Student: How does a binder grip a surface where exposed hydrophobic side chains sit among acidic and basic ones? That is the problem at this site on a ZAD domain-containing protein from Aphidini.

The target sequence: MPQRVMSDDMVVPINYLDLCRICLAEDHLSDILMFGETSIQWIKDIKTYFNVQLQFNDHKSTKLCRRCINKIESWRRDMRYAVNSQIIIDFFDRRVQSEMGINVEED

The starting antibody Fv: VH: QVQLVQSGAEVKKPGASVKVSCKASGYTFTEEVVSWVRQAPGQGLEWMGWIFFNLGITNYAQKLQGRVTMTTDTSTSTAYMELRSLRSDDTAVYYCARYYDTDGDSKYLWGRGTLVTVSS VL: DIQMTQSPSSVSASVGDRVTITCRASQGIYEKLAWYQQKPGKAPKLLIYAADILESGVPSRFSGSGSGTDFTLTISSLQPEDFATYYCQQTWMSPKTFGGGTKVEIK

Structure prediction before any mutation:
């Protein structure tokens, strides 16, 4: 179970700005604001995929670990596959409608 | 029409500095990165660095550290690249390029280039 | 720094030929690779980004493939206007290095 338990006994680590923004990992961190064009895309992806709003100057970690970056990149690849599949599905649908004698007016 | 308009060609002597401008035309720079790339005559493309337009965060090629400064002017939608202590091997066409997004596409728009000639 | 090794350095081909250009990164860059076409005296023109996404307005005879370290640009049927030099660029991390270029000459 991946849920975290908060308690009043928690101590803020000195390195809390050097934790993965998503999973609190300490190893293999990249500062995602230092990737130029990719940084812009990742801020959008982090909001979409993880539902985390990472903002400039929000005073929180801007780091992600390799595992979390791999998840975003894998997710983007899967989304592209899905979009391409819809093109094929739309072709199949038009063919089925034509074979049933349905006059499909294309927009 | 969206374009990047670069400053005109320049002739410089060794040891001088040059500042090339790159102005957005037909739109205003926003949350985007401007990259600078140069190409010496008959040579390939060399990445120089990038700047976050609104934030001013920069990253420079290591070989240019200490000689290059990239800046922006948000009020005029203009990015600048200054190269100091010019040498003859800095003779090149200097390009600016920006990332833009068109409904899910990640694309570059390139300026037409600025020829900088360094000769004694 | 990530080194980009592009091959061949030049190719002579006839109109209608299939041309393949390869680019190898010295370390994994996911799909963060762009392909450019440059004609003499002109700025580079983006053909393909994210390894295999065709830029709007680029003819469908151009295609890209690859992920990780090995990438390919293919021109399925060479046209006279395809005489140019082609560059790959890794867009994963700074410095965002270019390949050495491939000059395509039409016989």
């Amino acid at each position: 179970m991946p849920q975290r338990v908060m308690s009043d006994d928690m101590v803020v680590p000195i390195n809390y700005l050097d934790l993965c923004r998503i999973c609190l990992a300490e190893d293999h961190l990249s500062d995602i604001l230092m990737f130029g064009e990719t940084s812009i895309q990742w801020i959008k992806d982090i909001k979409t995929y993880f539902n985390v709003q990472l903002q400039f100057n929000d005073h929180k970690s801007t780091k992600l670990c390799r595992r979390c970056i791999n998840k975003i990149e894998s997710w983007r690849r899967d989304m592209r596959y899905a979009v391409n599949s819809q093109i094929i599905i739309d072709f199949f649908d038009r063919r089925v409608q034509s074979e049933m004698g349905i006059n499909v007016e294309e927009d | 029409q969206v374009q990047l308009v670069q400053s005109g060609a320049e002739v410089k002597k060794p040891g001088a500095s040059v500042k090339v401008s790159c102005k957005a035309s037909g739109y205003t720079f926003t949350e985007e990165v401007v990259s600078w790339v140069r190409q010496a005559p008959g040579q390939g493309l060399e990445w120089m660095g990038w700047i976050f337009f609104n934030l001013g965060i920069t990253n420079y090629a290591q070989k240019l550290q200490g000689r290059v400064t990239m800046t922006t002017d948000t009020s005029t939608s203009t990015a600048y690249m200054e190269l100091r202590s010019l040498r003859s091997d800095d003779t090149a066409v200097y390009y600016c390029a920006r990332y833009y997004d068109t409904d899910g596409d990640s694309k570059y728009l390139w300026g037409r280039g600025t020829l900088v000639t360094v000769s004694s | 720094d990530i080194q980009m090794t592009q091959s061949p350095s030049s190719v002579s081909a006839s109109v209608g030929d299939r041309v393949t250009i390869t680019c190898r990164a010295s370390q994994g860059i996911y799909e963060k690779l762009a392909w450019y076409q440059q004609k003499p005296g002109k700025a580079p023109k983006l053909l393909i980004y994210a390894a295999d996404i065709l830029e709007s307005g680029v003819p469908s005879r151009f295609s890209g493939s690859g992920s990780g370290t090995d990438f390919t640009l293919t021109i399925s049927s060479l046209q006279p206007e395809d005489f140019a030099t082609y560059y790959c660029q890794q867009t994963w991390m700074s410095p965002k290095t270019f390949g050495g270029g491939t000059k395509v000459e039409i016989k």

Tutor: It has to cover the greasy parts while finding partners for the charges. All structures and outcomes here come from computation, not experiment. H: and L: mark the binder's heavy and light chains, each numbered sequentially, and target residues have no prefix.

Student: Is binding enhanced by H:Val33Ser?

Tutor: No, it is predicted to be diminished. In CDR-H1, valine rests against Gly36, Glu37 and Ile40. The mutant cannot be placed reliably, but a small polar serine probably covers that patch poorly. The starting design remains our template, the best so far, on which each mutant is built.

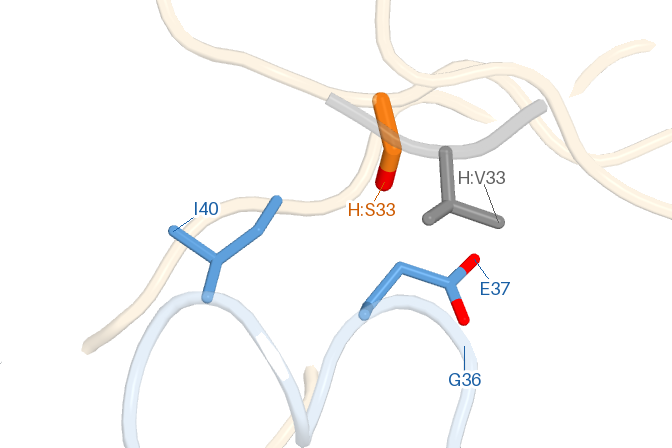
H:Val33Ser beside Gly36, Glu37 and Ile40, with the old side chain gray, the new one orange and target residues blue. Each close-up shows one of several predicted models, with close polar atoms joined by dashes; the description keeps to bonds found in a majority of the models.

Student: Consider H:Tyr99His. Does it raise, lower or preserve binding?

Tutor: It lowers predicted binding. Either ring at this CDR-H3 position lies against Glu37 and Ile40, so the contacts alone don't explain the loss.

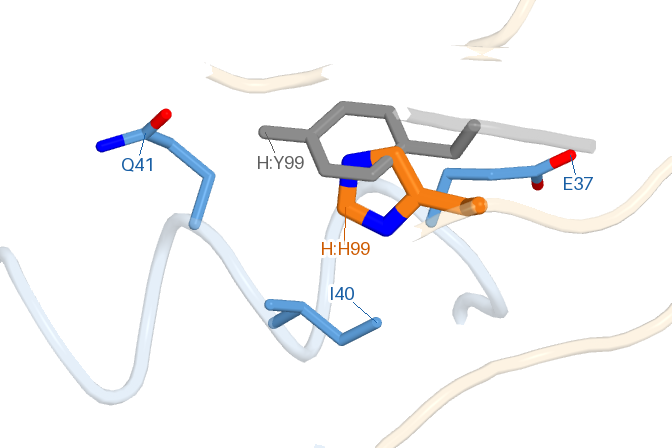
H:Tyr99His with Glu37, Ile40 and Gln41.

Student: Could you say whether the binder attaches better after H:Phe52Ile with L:Ala50Ser?

Tutor: No, it is modelled to attach about as before. In CDR-H2, phenylalanine covers Leu33, Gly36, Ser39 and Ile40, whereas isoleucine meets Phe56, perhaps a fair hydrophobic exchange. Either residue at L:50 only grazes Arg80.

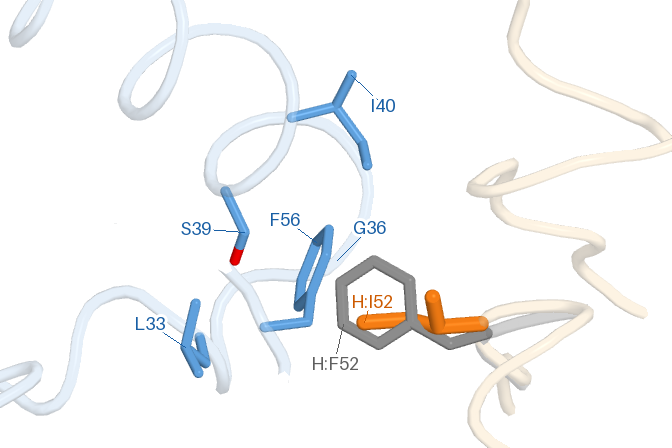
H:Phe52Ile with Leu33, Gly36, Ser39, Ile40 and Phe56.

Student: Would you keep H:Phe52Gly or drop it?

Tutor: Drop it; predicted binding suffers badly, and no reliable bound structure emerges. Glycine has no side chain to replace the ring against Gly36 and Ile40, and it may also loosen the loop.

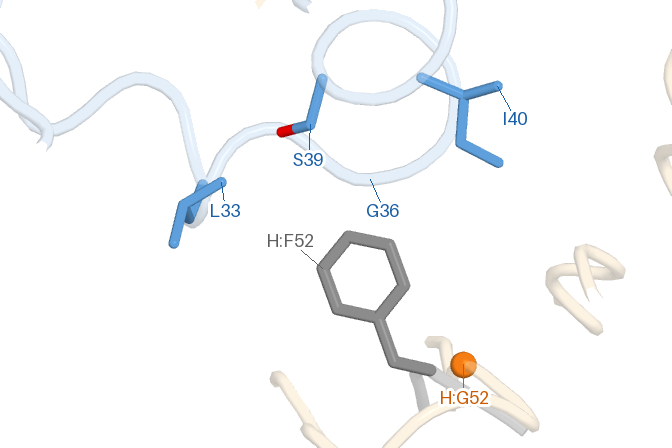
H:Phe52Gly with Leu33, Gly36, Ser39 and Ile40.

Student: Does L:Glu31Asp with L:Lys32Gly impair binding?

Tutor: Yes, computed binding is severely impaired. In the template's CDR-L1, L:Glu31 forms a salt bridge with Arg77, and L:Lys32 with Glu73. Shortening one side chain and deleting the other could disrupt this pairing, though the mutant's placement is uncertain and neither mutation can be blamed alone.

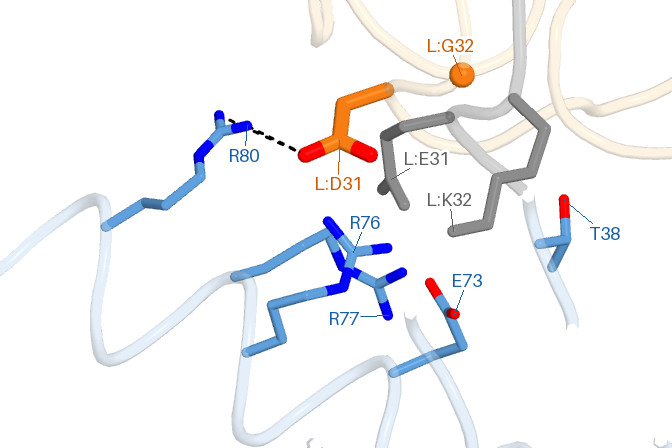
L:Glu31Asp and L:Lys32Gly with Glu73, Arg76 and Arg77.

Student: Is binding enhanced by H:Tyr99Leu with H:Tyr108Asp?

Tutor: No, it is expected to be diminished. Both tyrosines lean on Glu37. Leucine hardly reaches it, aspartate finds no stable partner, and the salt bridge from H:Asp101 to Lys44 disappears too. Glu37 may prefer aromatic neighbors to another carboxylate.

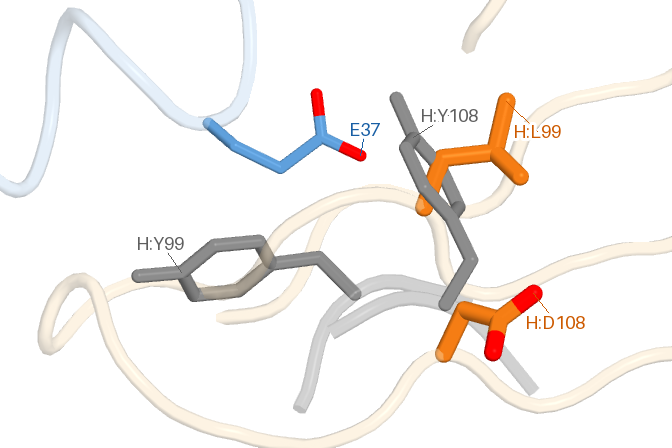
H:Tyr99Leu and H:Tyr108Asp near Glu37, with the old binder laid onto the new pose.

Student: Consider H:Asn59Phe with L:Ser94Ile. Do they raise, lower or preserve binding?

Tutor: They preserve it, by prediction. The old residues only brush Met34; both new ones press against it, and L:Ile94 adds a hydrogen bond between backbones. But H:Trp50 loses Met34 and Phe35, and H:Val33 loses Gly36, so gains and losses may cancel. The template stays.

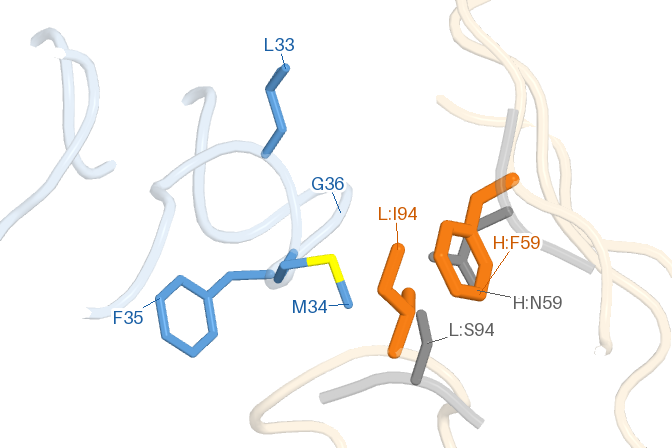
L:Ser94Ile and H:Asn59Phe with Leu33, Met34, Phe35 and Gly36.

Student: After H:Tyr108Trp with L:Glu31Lys, does the binder attach better?

Tutor: No, it is predicted to attach less well, and its pose is uncertain. Lysine puts a positive charge where glutamate pairs with Arg77, and tryptophan adds bulk where tyrosine meets Glu37. Either could be responsible.

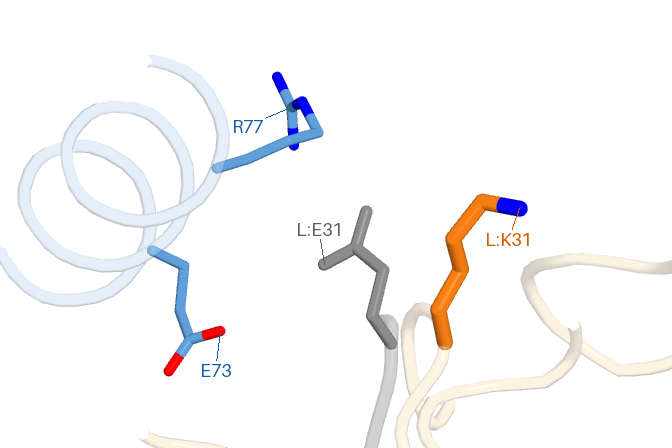
L:Glu31Lys with Glu73 and Arg77.

Student: Would you keep or drop H:Leu55Tyr with L:Lys32His?

Tutor: Keep them; predicted binding improves, making this the template. Lysine pairs with Glu73 but sits near the positive Arg76. Histidine hydrogen-bonds to both, plausibly easing repulsion because it is mostly neutral. Tyrosine retains leucine's contact with Phe56, and H:Glu31 now reaches Ile40. The credit belongs to the pair.

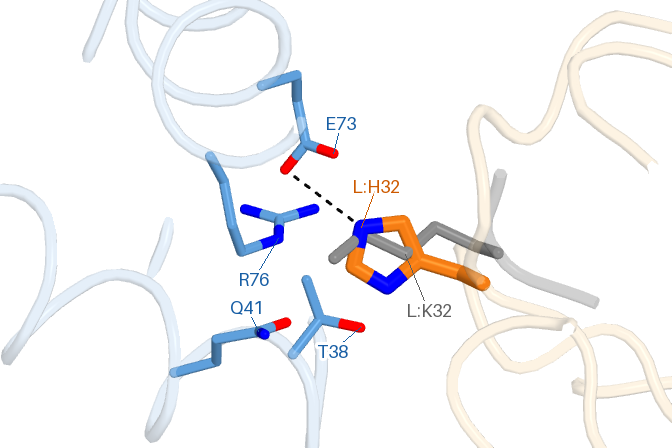
L:Lys32His with Thr38, Gln41, Glu73 and Arg76.

Student: Does H:Val33Tyr with L:Ala50Gly impair binding?

Tutor: Yes, modelled binding is greatly impaired. Tyrosine keeps valine's partners, adds Ser39 and hydrogen-bonds to the backbone of Leu33, while the glycine backbone bonds to Arg80. Yet H:Glu31 loses Ile40, H:Trp50 loses Phe35 and H:Phe52 loses Gly36. The large ring may gain its contacts by displacing its neighbors, although glycine could contribute to the loss.

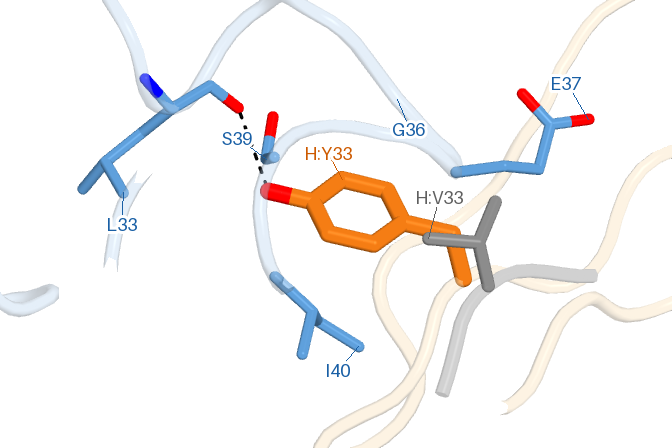
H:Val33Tyr with Leu33, Gly36, Glu37, Ser39 and Ile40.

Student: Is binding enhanced by H:Ser35Tyr with H:Asp101Trp?

Tutor: No, computed binding is diminished. Serine already hydrogen-bonds to Glu37; tyrosine does too, adding packing and a bond to its backbone. Tryptophan trades the Lys44 salt bridge for contact with Ile40, Gln41 and Lys44. These richer contacts don't explain the decline, though the extra bulk may cause strain.

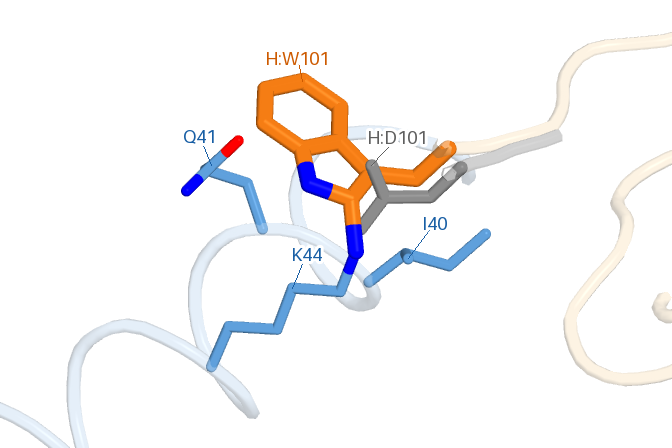
H:Asp101Trp with Ile40, Gln41 and Lys44.

Student: Consider H:Asp101Leu alone. Does it raise, lower or preserve binding?

Tutor: It preserves predicted binding, so the template stands. Leucine gives up the salt bridge and lies against Ile40 and Lys44, while contacts shift around Leu33, Met34 and Phe35. Hydrophobic packing can apparently substitute for this charge pair.

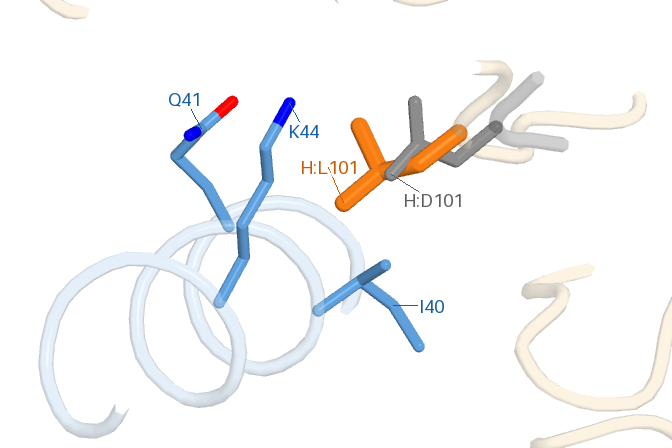
H:Asp101Leu with Ile40, Gln41 and Lys44.

Student: Could you say whether the binder attaches better after H:Glu31Leu with L:Met93Glu?

Tutor: Yes, it is predicted to attach better, and both mutations enter the template. Where glutamate touches only Ile40, leucine reaches Ile40, Ile43 and Phe56, a greasy patch that should suit it. L:Glu93 keeps methionine's contact with Phe35, and L:Glu31 gains a salt bridge to Arg76. The mutations' shares cannot be separated.

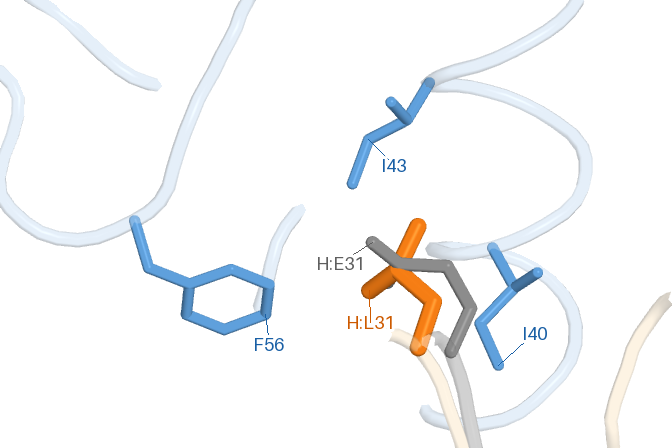
H:Glu31Leu with Ile40, Ile43 and Phe56.

Student: Would you keep L:Trp92Phe or drop it?

Tutor: Keep it; modelled binding improves, and it joins the template. By this stage the CDR-L3 tryptophan rests only on Trp42. Phenylalanine meets both Phe35 and Trp42, and its backbone hydrogen-bonds to Thr38. L:Tyr30 also gains Ile69, although L:Glu31 loses its bridge to Arg76. The smaller ring seems to seat better.

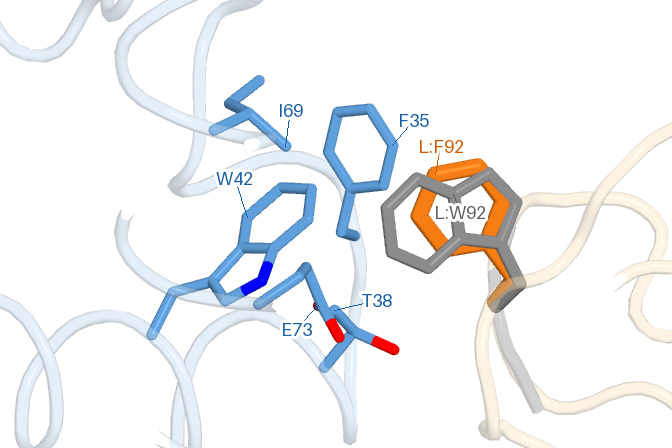
L:Trp92Phe with Phe35, Thr38, Trp42 and Ile69.

Student: Does H:Tyr108Arg with L:Tyr30Lys impair binding?

Tutor: Yes, predicted binding is severely impaired. H:Tyr108 packs against and hydrogen-bonds to Glu37, whereas arginine makes no lasting contact. Lysine keeps the hydrogen bond to Asn70 and forms a salt bridge with Glu73, but gives up the ring's packing on Ile69 and Glu73. Nearby, L:His32 loses Thr38 and Arg76, and L:Phe92 loses Phe35. Complementary charges apparently cannot replace this pair of rings.

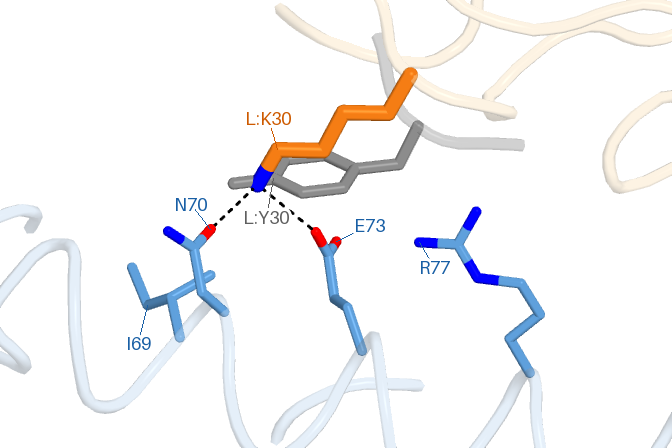
L:Tyr30Lys with Ile69, Asn70, Glu73 and Arg77.

Student: Is binding enhanced by L:Tyr30Gln?

Tutor: No, it is computed to be diminished. Glutamine loses Ile69 and merely skims Asn70, Glu73 and Arg77. L:His32 and L:Phe92 lose the same contacts as in the lysine mutant, suggesting that this tyrosine also steadies its neighbors.

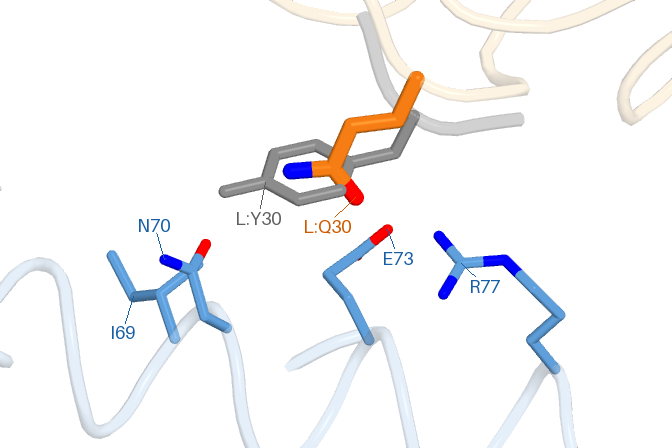
L:Tyr30Gln with Ile69, Asn70, Glu73 and Arg77.

Student: Consider H:Val33Leu. Does it raise, lower or preserve binding?

Tutor: It preserves expected binding, and the template keeps valine. Leucine stays on Gly36 but exchanges Ile40 for Glu37, and some other contacts lapse, including the hydrogen bond from H:Ser35 to Glu37. Given the serine and tyrosine mutants, a medium aliphatic side chain seems to fit here.

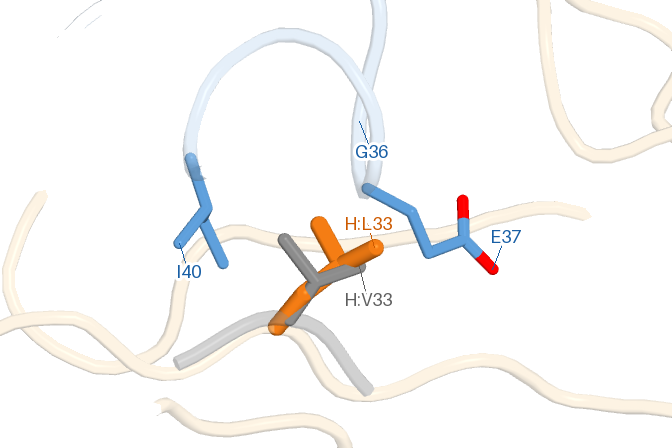
H:Val33Leu with Gly36, Glu37 and Ile40.

Student: After H:Val33Leu with H:Phe52Ile, does the binder attach better?

Tutor: No, about as before in the prediction. Leucine makes the same exchange, while isoleucine keeps Phe56 but gives up Gly36, Ser39 and Ile40. H:Tyr55 gains Asn57, H:Ile57 loses Met34, and H:Ser35 again loses Glu37. The contacts don't show why this costs so little.

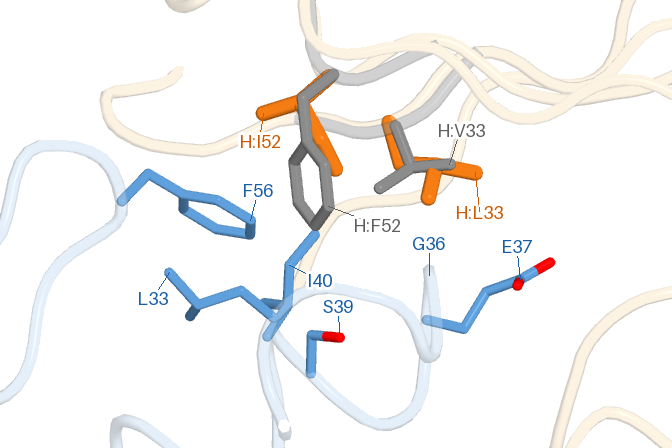
H:Phe52Ile and H:Val33Leu with Gly36, Glu37, Ser39, Ile40 and Phe56.

Student: Which design is best overall?

Tutor: The template carrying H:Glu31Leu, H:Leu55Tyr, L:Lys32His, L:Trp92Phe and L:Met93Glu. It is predicted to bind far better than the start, and its interface is modelled with confidence.

Its sequence: VH: QVQLVQSGAEVKKPGASVKVSCKASGYTFTLEVVSWVRQAPGQGLEWMGWIFFNYGITNYAQKLQGRVTMTTDTSTSTAYMELRSLRSDDTAVYYCARYYDTDGDSKYLWGRGTLVTVSS VL: DIQMTQSPSSVSASVGDRVTITCRASQGIYEHLAWYQQKPGKAPKLLIYAADILESGVPSRFSGSGSGTDFTLTISSLQPEDFATYYCQQTFESPKTFGGGTKVEIK

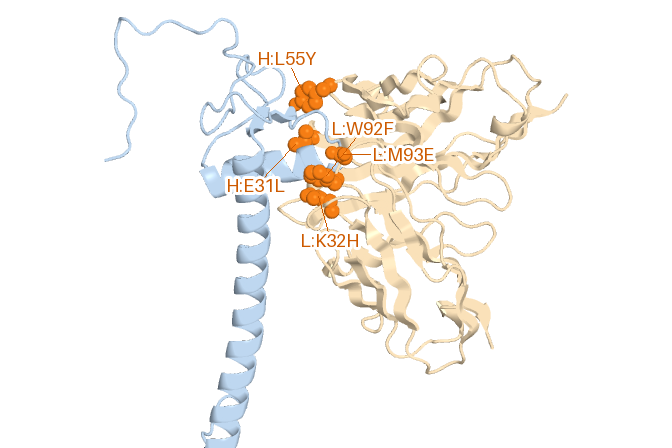
The whole final complex, with the target pale blue, the binder pale orange and side chains that differ from the start as orange spheres.

Student: So what does this target want from a binder?

Tutor: The predictions favor hydrophobic cover over Met34, Phe35, Gly36, Ile40 and Phe56, supplied by H:Leu31, valine or leucine at H:33, H:Trp50, phenylalanine or isoleucine at H:52, and H:Tyr55. Against Phe35 and Trp42, they prefer phenylalanine to tryptophan at L:92. Glu37 is best flanked by H:Tyr99 and H:Tyr108, with L:Lys96 answering its charge.

Along the charged helix, they favor the ring of L:Tyr30 by Ile69 and Asn70, a hydrogen-bonding L:His32 between Glu73 and Arg76, and the acids L:Glu31 and L:Asp52 facing Arg77 and Arg80. Some of these choices are tested only in pairs, and H:Trp50, L:Asp52 and L:Lys96 rest on modelled contacts alone.

The predictions argue against stripping H:33 or H:52 of hydrophobic side chains, replacing the tyrosines at H:99 or L:30 and, less certainly, replacing H:Tyr108, crowding H:33 or H:35 with rings, or reversing the charge at L:31. They favor side chains that fit without costing their neighbors contact.